Side-chain replacements in a nanobody designed against an Aha1-like protein

The target was an Activator of Hsp90 ATPase homologue 1/2-like C-terminal domain-containing protein from Gammaproteobacteria.

Target sequence: MKPHTFTIQIDQPVAVVFNTLTDQSVFPEWVKAWGEGMVCEGEWAQGAHVSFFDRKQGGTKVIIDELVPNVLIKARHIAMVGPDNVEVEQMDATMAKWIGTLEEYYFTADTDSQTTLKVVMVADESFKEMMDLWPQALKYLKEICEAT

Starting nanobody, numbered sequentially along the chain: QVQLQESGGGLVAAGGSLRLSCAASGNTIDNYAGGWYRQAPGKERELVASIDPYGKTKYADSVKGRFTISRDNAKNTVYLAMASLKPEDTAVYYCAAWREIRIFGFSLIDEGYSYWGQGTQVTVSS

The predicted pose of the binder on its target:
């Protein structure tokens, strides 16, 4: 697995950026960089689970290993889920490579009105093309934050 | 478990039409991709058409414009309408249904949820 780092500056206070990123109602608007239909469900709290999935095609589930408000979120992909948000019992080799992927967010308050968001994905190289869409997703997130 | 049963195959003259049906039983296939494959004698099985749970379709270049895949989730059935048939379309046609698992923009076939029909012969005479 190799780290992939993505950075964006957002002209909003760190609390706005953090709250927008963790707002489940907003999630579909910025992750559309990977296509329509993705939602998230769960609890953004240390030790809790969050699922990122399509209601027709399923998705993935993380555990939140660490969350410090306005500072960082460390999530670890632990399972695949079906469209019903129930964990898949059977796992092929590609699903097995996805499990253990790290998804980490670091928030730096540059000023009272500007935030640097750093995303670190630690994943198998077979997922590189998916990682390349992070800059577009972050651009959408920036637009949403700055329209507030 | 899902069982797939094809129907509608047979003998047809060149330029003719057939409609294949694939009825699913045992469970609904609403959240499955559906597809039709074919295998002619001495050739490898090839994907002819697919339709995802959102209704997005894909076609082999050799059938594009002549074949139409569709689904009726209320009847748990996938269809292949074949028009302007050519002798080269002669093959055994297999229905398939498979579940996909989405990792953001990447889709994986869930191999434990992939099912095949027994096949139906389509023969196009000169």
């Amino acid at each position: 697995m190799k780290p992939h780092t993505f950075t964006i500056q957002i002209d909003q206070p760190v609390a706005v950026v953090f709250n927008t990123l963790t707002d489940q109602s907003v999630f579909p608007e910025w992750v559309k960089a990977w296509g329509e239909g993705m939602v998230c469900e769960g609890e953004w709290a240390q030790g809790a689970h969050v699922s990122f999935f399509d209601r027709k095609q399923g998705g993935t589930k993380v555990i939140i290993d660490e969350l410090v408000p306005n500072v960082l979120i460390k999530a670890r992909h632990i399972a695949m889920v079906g469209p019903d948000n129930v964990e898949v019992e059977q796992m092929d080799a590609t699903m097995a490579k996805w499990i253990g992927t790290l998804e980490e967010y670091y928030f730096t308050a540059d000023t009272d009105s500007q935030t640097t968001l750093k995303v670190v994905m630690v994943a198998d190289e077979s997922f590189k093309e998916m990682m390349d869409l992070w800059p577009q997703a972050l651009k959408y997130l920036k637009e949403i934050c700055e329209a507030t | 478990q899902v069982q797939l049963q094809e129907s509608g195959g047979g003998l047809v003259a060149a330029g003719g039409s057939l409609r294949l049906s694939c009825a699913a039983s045992g469970n609904t296939i609403d959240n499955y991709a559906g597809g039709w494959y074919r295998q002619a004698p001495g050739k490898e099985r090839e994907l002819v058409a697919s339709i995802d749970p959102y209704g997005k379709t894909k076609y082999a270049d050799s059938v594009k414009g002549r074949f139409t895949i569709s689904r009726d989730n209320a009847k748990n059935t996938v269809y292949l309408a074949m028009a302007s048939l050519k002798p080269e379309d002669t093959a055994v046609y297999y229905c398939a249904a498979w579940r996909e698992i989405r990792i953001f923009g990447f889709s994986l076939i869930d191999e434990g949820y992939s099912y095949w029909g027994q096949g139906t012969q389509v023969t196009v005479s000169s």

All structures and effects on binding described here were computed, and none has been tested by experiment.

1. The first trial made the replacement G112P in the binder's CDR3, where Gly112 only grazed the target's Gln90. The binder bearing G112P was predicted to engage the target about as tightly as the starting design, which remained the working design. Pro112 packed against Gln90, and the binder's Ile101 gained contact with the target's Val88, but these additions evidently counted for little.

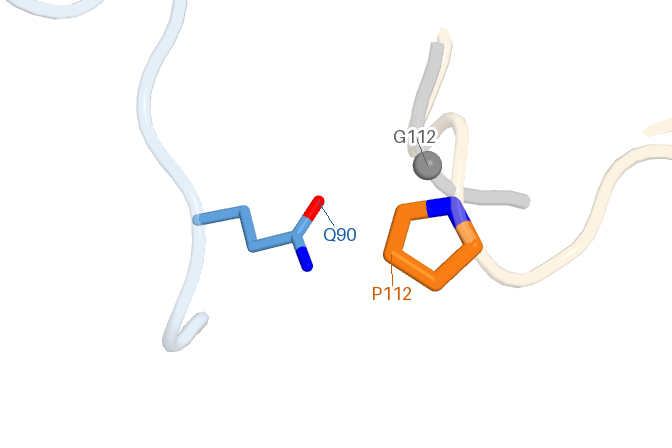
G112P is shown beside the target's Gln90, with the old side chain in gray, the new one in orange and the target in blue. Only one of the repeated predictions is pictured each time, with dashes for its possible hydrogen bonds; the text follows the consensus of the predictions, so the two can differ.

2. R99L replaced a CDR3 arginine that lay in light contact with the target's loop residues Gly82, Pro83 and Val88. Following R99L, the modeled complex was far less stable, and arginine was retained. The variant could not be placed reliably on the target. Such light contacts hardly explain so large a loss, although Arg99 may have helped to support the shape of CDR3.

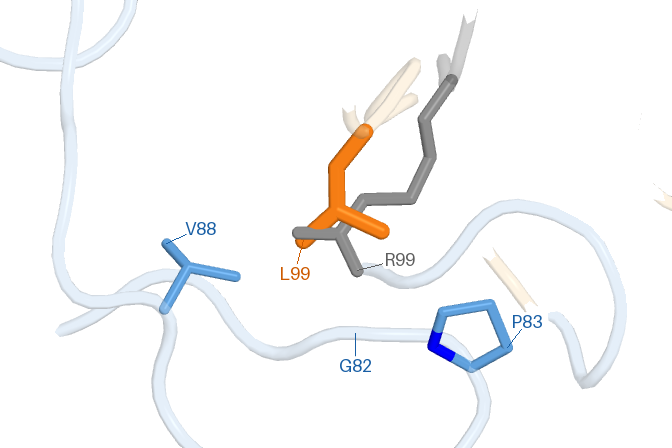
R99L is shown with the target's Gly82, Pro83 and Val88.

3. G112D put an acidic side chain in place of the binder's Gly112, at the fringe of the target's Gln90. This variant was judged probably looser in binding than the working design and was set aside. Its position on the target was uncertain. Since proline had been tolerated, the difficulty was more likely aspartate's charge or backbone preferences than the loss of glycine itself.

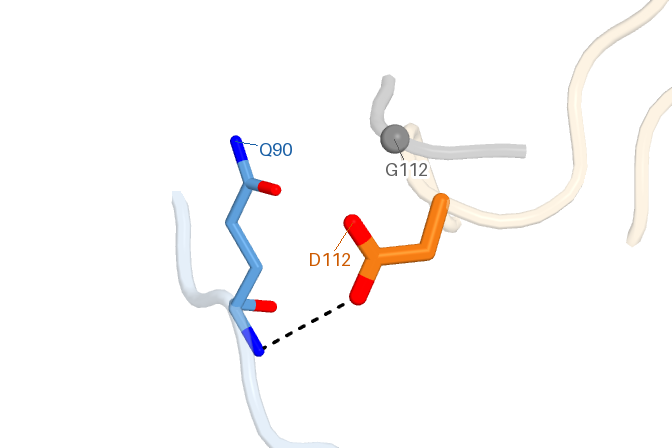
G112D is shown beside the target's Gln90.

4. Y54T shortened a CDR2 residue. The binder's Tyr54 had formed a hydrogen bond to the target's Asp54 and packed against that residue, Lys56 and Gln57. With Y54T, the binder was predicted to hold the target much more loosely, so tyrosine stayed. No dependable binding geometry emerged. Threonine also has a hydroxyl group, but probably carried it too close to the backbone to reach Asp54.

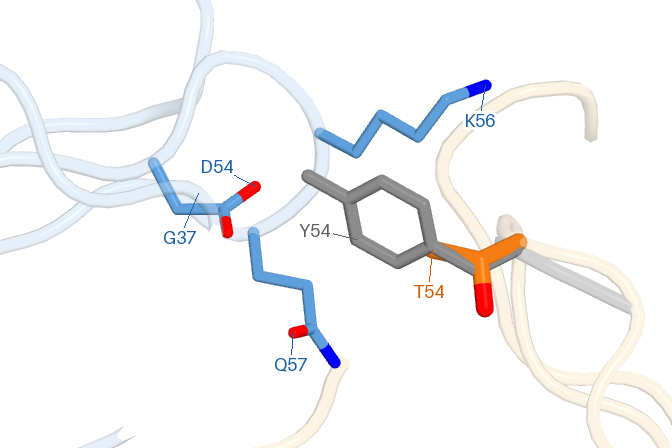
Y54T, laid onto the earlier design's pose, is shown with the target's Gly37, Asp54, Lys56 and Gln57.

5. S114T added a methyl group to Ser114, a CDR3 residue with no persistent target contact. When the variant was set against the working design, its computed binding was essentially indistinguishable, and it was not adopted. Thr114 also stayed clear of the target, as might be expected of a conservative change outside the interface.

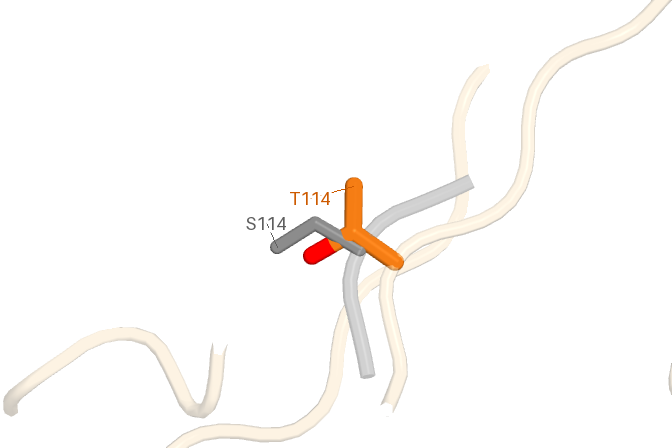
S114T is shown with no target residue near enough to be drawn.

6. Y54R exchanged the binder's Tyr54, with its hydrogen bond to the target's Asp54 and its packing on Lys56 and Gln57, for a long, basic residue. The binder bearing Y54R was predicted to engage the target about as tightly as the working design, which was left unchanged. Arg54 formed a salt bridge with Asp54 and still packed on Lys56. The charge pairing plausibly made up for the lost aromatic packing.

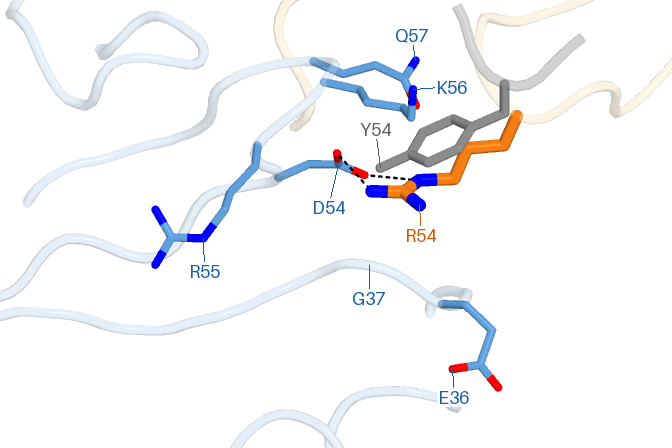
Y54R is shown with the target's Glu36, Gly37 and Asp54 through Gln57.

7. This trial combined Y54W in CDR2 with L108Q in CDR3. Tyr54 had bonded to the target's Asp54, while Leu108 had packed on Thr94 and Met95 in a target helix. Following the two replacements, the modeled complex was far less stable, and neither was kept. The model gave no trustworthy arrangement of the chains. Tryptophan lacked the tyrosine hydroxyl and glutamine brought a polar group to a largely nonpolar contact, so either or both could have been responsible.

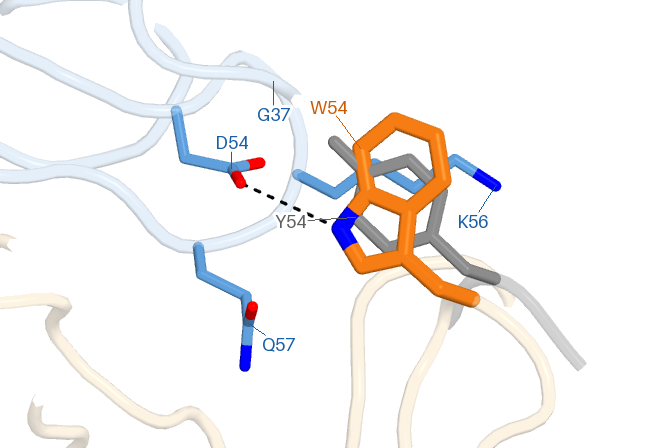
Y54W is shown with the target's Gly37, Asp54, Lys56 and Gln57.

8. R102S and F104W were made together in CDR3. Arg102 had formed a salt bridge with the target's Asp54, hydrogen-bonded to the backbone of Trp34, Gly35 and Glu36, and packed on Met38 and Gln57, with which it also shared a main-chain hydrogen bond. Phe104 had rested against the target's Trp34, Trp98 and Met130. The pair was expected to bind more loosely than the working design and was dropped. How it sat on the target remained unresolved. Serine could hardly have reproduced arginine's network, and tryptophan may have crowded its site, but the effects could not be separated.

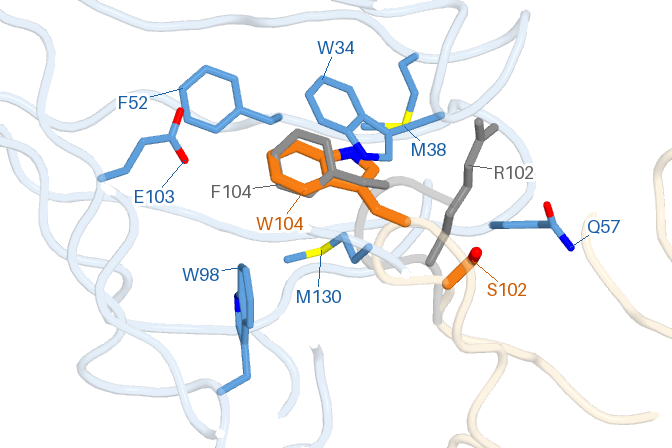
R102S and F104W are shown among target residues including Trp34, Met38, Gln57, Trp98 and Met130.

9. R102M changed only the binder's Arg102, partner to the target's Asp54 and the backbone of Trp34 through Glu36. With this replacement, the binder was predicted to hold the target more loosely, and arginine was retained. No reliable pose was obtained. Methionine preserved much of the side chain's length but neither its charge nor its hydrogen-bond donors, suggesting that the guanidinium group was what this site required.

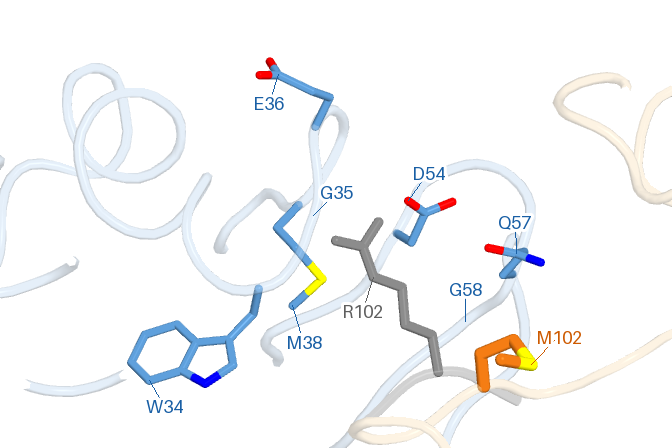
R102M is shown with the target's Trp34, Gly35, Glu36, Met38, Asp54, Gln57 and Gly58.

10. F106R replaced a CDR3 phenylalanine that had packed only on the target's Met130. Set against the working design, the variant was superior in computed binding, and it became the new working design. Arg106 hydrogen-bonded to the backbone of the target's Ser126 and packed on Phe127 and Met130. Elsewhere, the binder's Ile101 gained contact with Val88, and its Phe104 with Met121 and Met131. Arginine probably suited this edge of the hydrophobic patch because its aliphatic stem could pack while its tip reached a loop carbonyl.

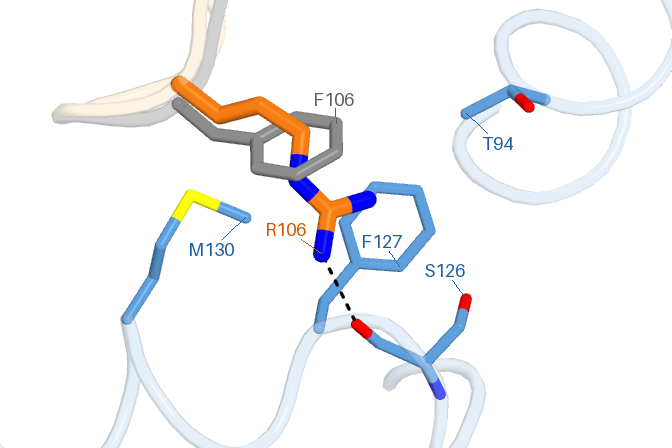
F106R is shown with the target's Thr94, Ser126, Phe127 and Met130.

11. Y54Q substituted an amide for the CDR2 tyrosine that bonded to the target's Asp54 and lay against Lys56 and Gln57. The binder bearing Y54Q was predicted to engage the target far less tightly than the working design, and it was discarded. Its placement was uncertain. Hydrogen-bonding capacity alone seemed insufficient here, since glutamine offered neither tyrosine's ring and reach nor arginine's charge.

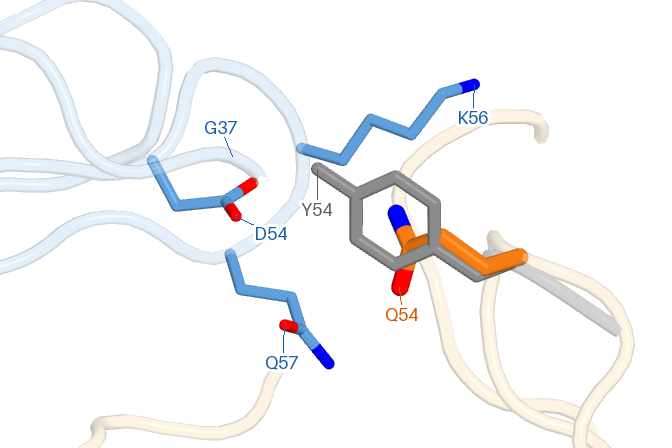
Y54Q, laid onto the earlier design's pose, is shown with the target's Gly37, Asp54, Lys56 and Gln57.

12. This trial paired F104M with G112P in CDR3. Phe104 had packed among the target's Trp34, Trp98, Met121, Met130 and Met131, and Gly112 had brushed Gln90. Following the replacements, the modeled complex was more stable, and both entered the working design. Met104 kept those neighbors except Met121, and Pro112 packed on Gln90. The binder's Arg102 lost its packing on Asp54, though not the salt bridge, and Arg106 lost contact with Met130. Flexible methionine may have fitted the hydrophobic site better, and proline may have stiffened the loop. G112P alone had been neutral in an earlier background, but F104M was never tested alone, so the credit could not be assigned.

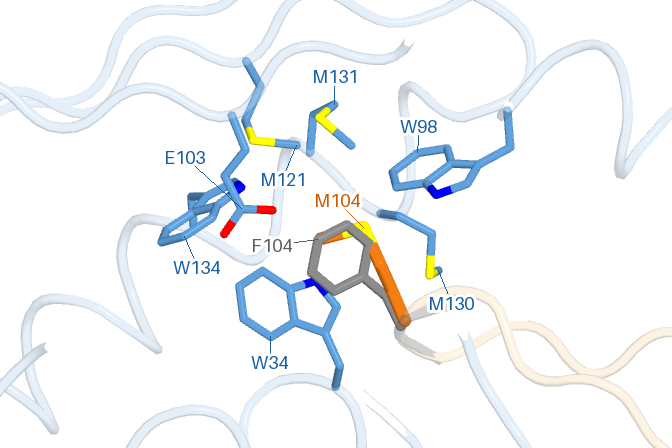
F104M is shown among target residues including Trp34, Trp98, Met121, Met130 and Met131.

13. E100N shortened and neutralized Glu100 of CDR3, which had hydrogen-bonded to the target's Gln57 and packed against it. Binding was judged probably indistinguishable from that of the working design, and glutamate stayed. Asn100 maintained both interactions, while the binder's Arg102 regained packing on Asp54 and Ile101 lost contact with Val88. A polar partner for Gln57 apparently did not need a negative charge.

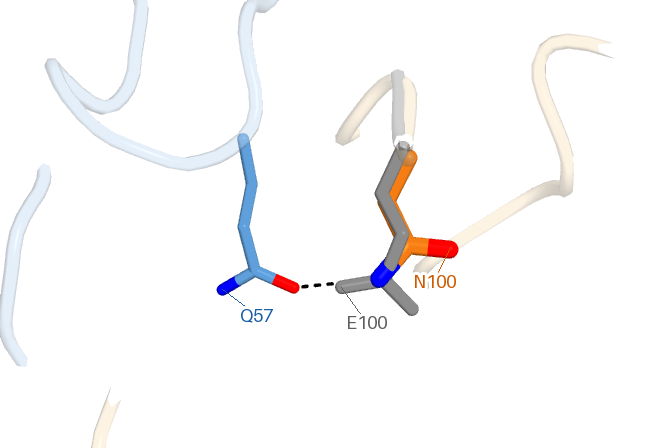
E100N is shown beside the target's Gln57.

14. I103G removed the CDR3 side chain that had packed against the target's Met80, Trp98 and Phe127. This binder was predicted to hold the target much more loosely and was not carried forward. The model found no convincing way to seat it. Glycine would have left a hydrophobic surface unfilled and may also have made the loop more mobile.

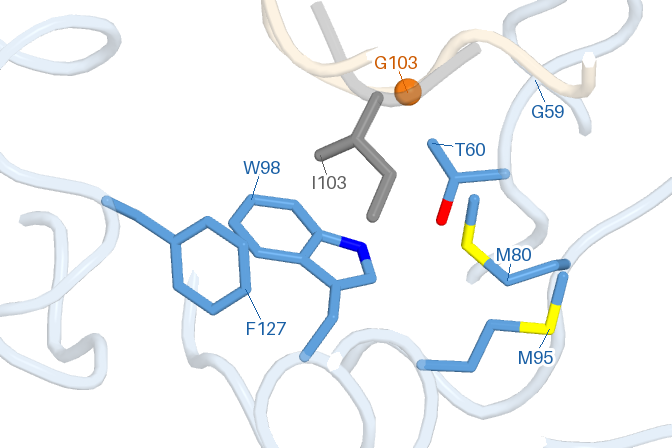
I103G is shown with the target's Gly59, Thr60, Met80, Met95, Trp98 and Phe127.

15. S107V placed a branched, nonpolar residue at Ser107 of CDR3, which had only skimmed the target's Gln57. Compared with the working design, the variant showed superior computed binding and took its place. Val107 made equally light contact with Gln57, so the contacts did not explain the gain. Valine's preference for an extended backbone may have steadied the loop.

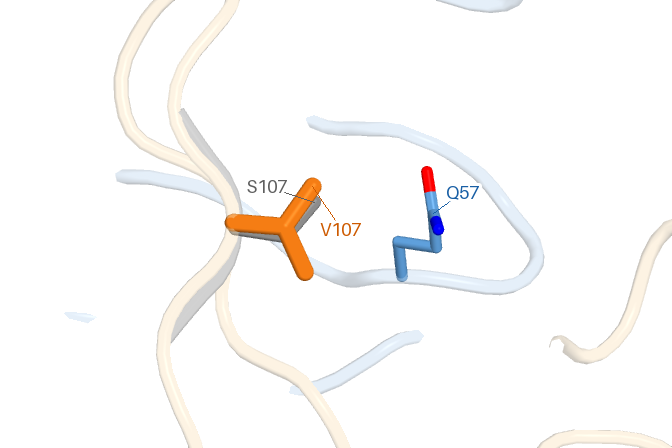
S107V is shown beside the target's Gln57.

16. K56R exchanged one basic residue for another at the binder's own Lys56, a CDR2 position without lasting target contact. The binder bearing K56R was predicted to engage the target about as tightly as the working design, and lysine was kept. Arg56 just reached the target's Gln57, a contact apparently too marginal to matter.

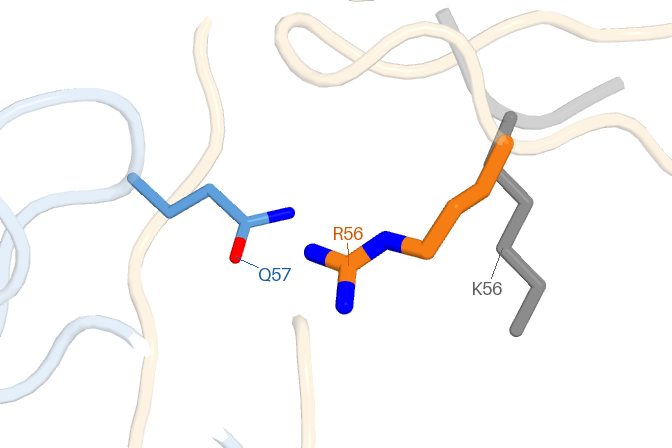
The binder's K56R is shown beside the target's Gln57.

17. P53D replaced the CDR2 proline that had packed on the target's Lys56 and Gln57. Following P53D, the modeled complex was far less stable, and proline was retained. Asp53 still packed on Lys56 and formed a hydrogen bond with it involving the backbone, but no salt bridge appeared. The Gln57 contact was lost, as was packing between the binder's Asn31 and the target's Lys56. The new bond probably could not offset this lost packing and the loss of proline's rigidity next to Tyr54.

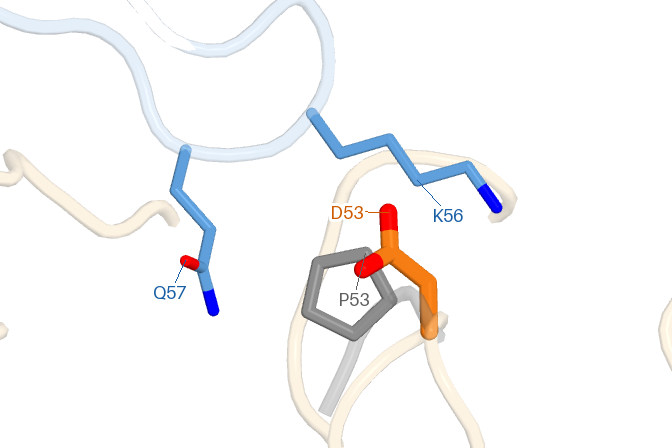
P53D is shown with the target's Lys56 and Gln57.

18. I103T introduced a smaller, polar residue where the binder's Ile103 met the target's Met80, Trp98 and Phe127. The variant was expected to bind far more loosely than the working design and was set aside. It had no well-defined position on the target. Threonine kept isoleucine's β-branching, so this result, together with I103G, suggested that the site needed nonpolar bulk.

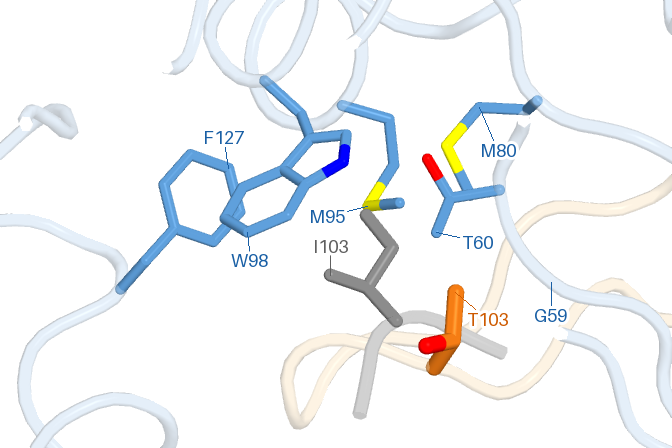
I103T is shown with the target's Gly59, Thr60, Met80, Met95, Trp98 and Phe127.

The best design overall came from trial 15 and carried F104M, F106R, S107V and G112P. It was predicted to bind far better than the starting nanobody, although confidence in its modeled interface was only moderate.

Final sequence: QVQLQESGGGLVAAGGSLRLSCAASGNTIDNYAGGWYRQAPGKERELVASIDPYGKTKYADSVKGRFTISRDNAKNTVYLAMASLKPEDTAVYYCAAWREIRIMGRVLIDEPYSYWGQGTQVTVSS

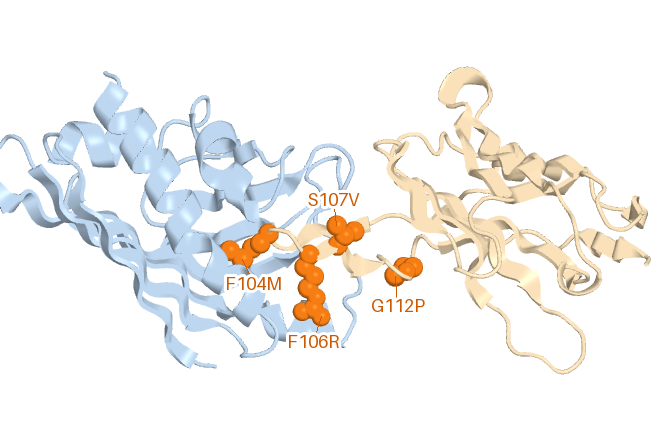
The final complex is shown with the target in pale blue, the binder in pale orange and the side chains that differ from the start as orange spheres.

The predictions favored a binder whose CDR3 served both a polar site and a hydrophobic patch on the target. At the polar site, they favored arginine at binder position 102, paired with the target's Asp54 and the backbone of Trp34 through Glu36. Asp54 also engaged binder position 54, where tyrosine or arginine served, and a neighboring proline at 53 packed on the target's Lys56 and Gln57. Either glutamate or asparagine at binder position 100 satisfied Gln57.

The hydrophobic patch, built around the target's Trp34, Met80, Met95, Trp98 and Met130, was covered by the binder's Ile101, Ile103, Met104 and Leu108, with the clearest evidence for nonpolar bulk at 103. At its edge, the predictions favored arginine at 106, reaching the backbone of the target's Ser126. They also favored Arg99, Val107 and the combination of Met104 with Pro112, for reasons the contacts did not settle. They weighed against small or polar residues at binder position 103, uncharged replacements at 102, threonine or glutamine at 54, leucine at 99, and aspartate at 53 or 112.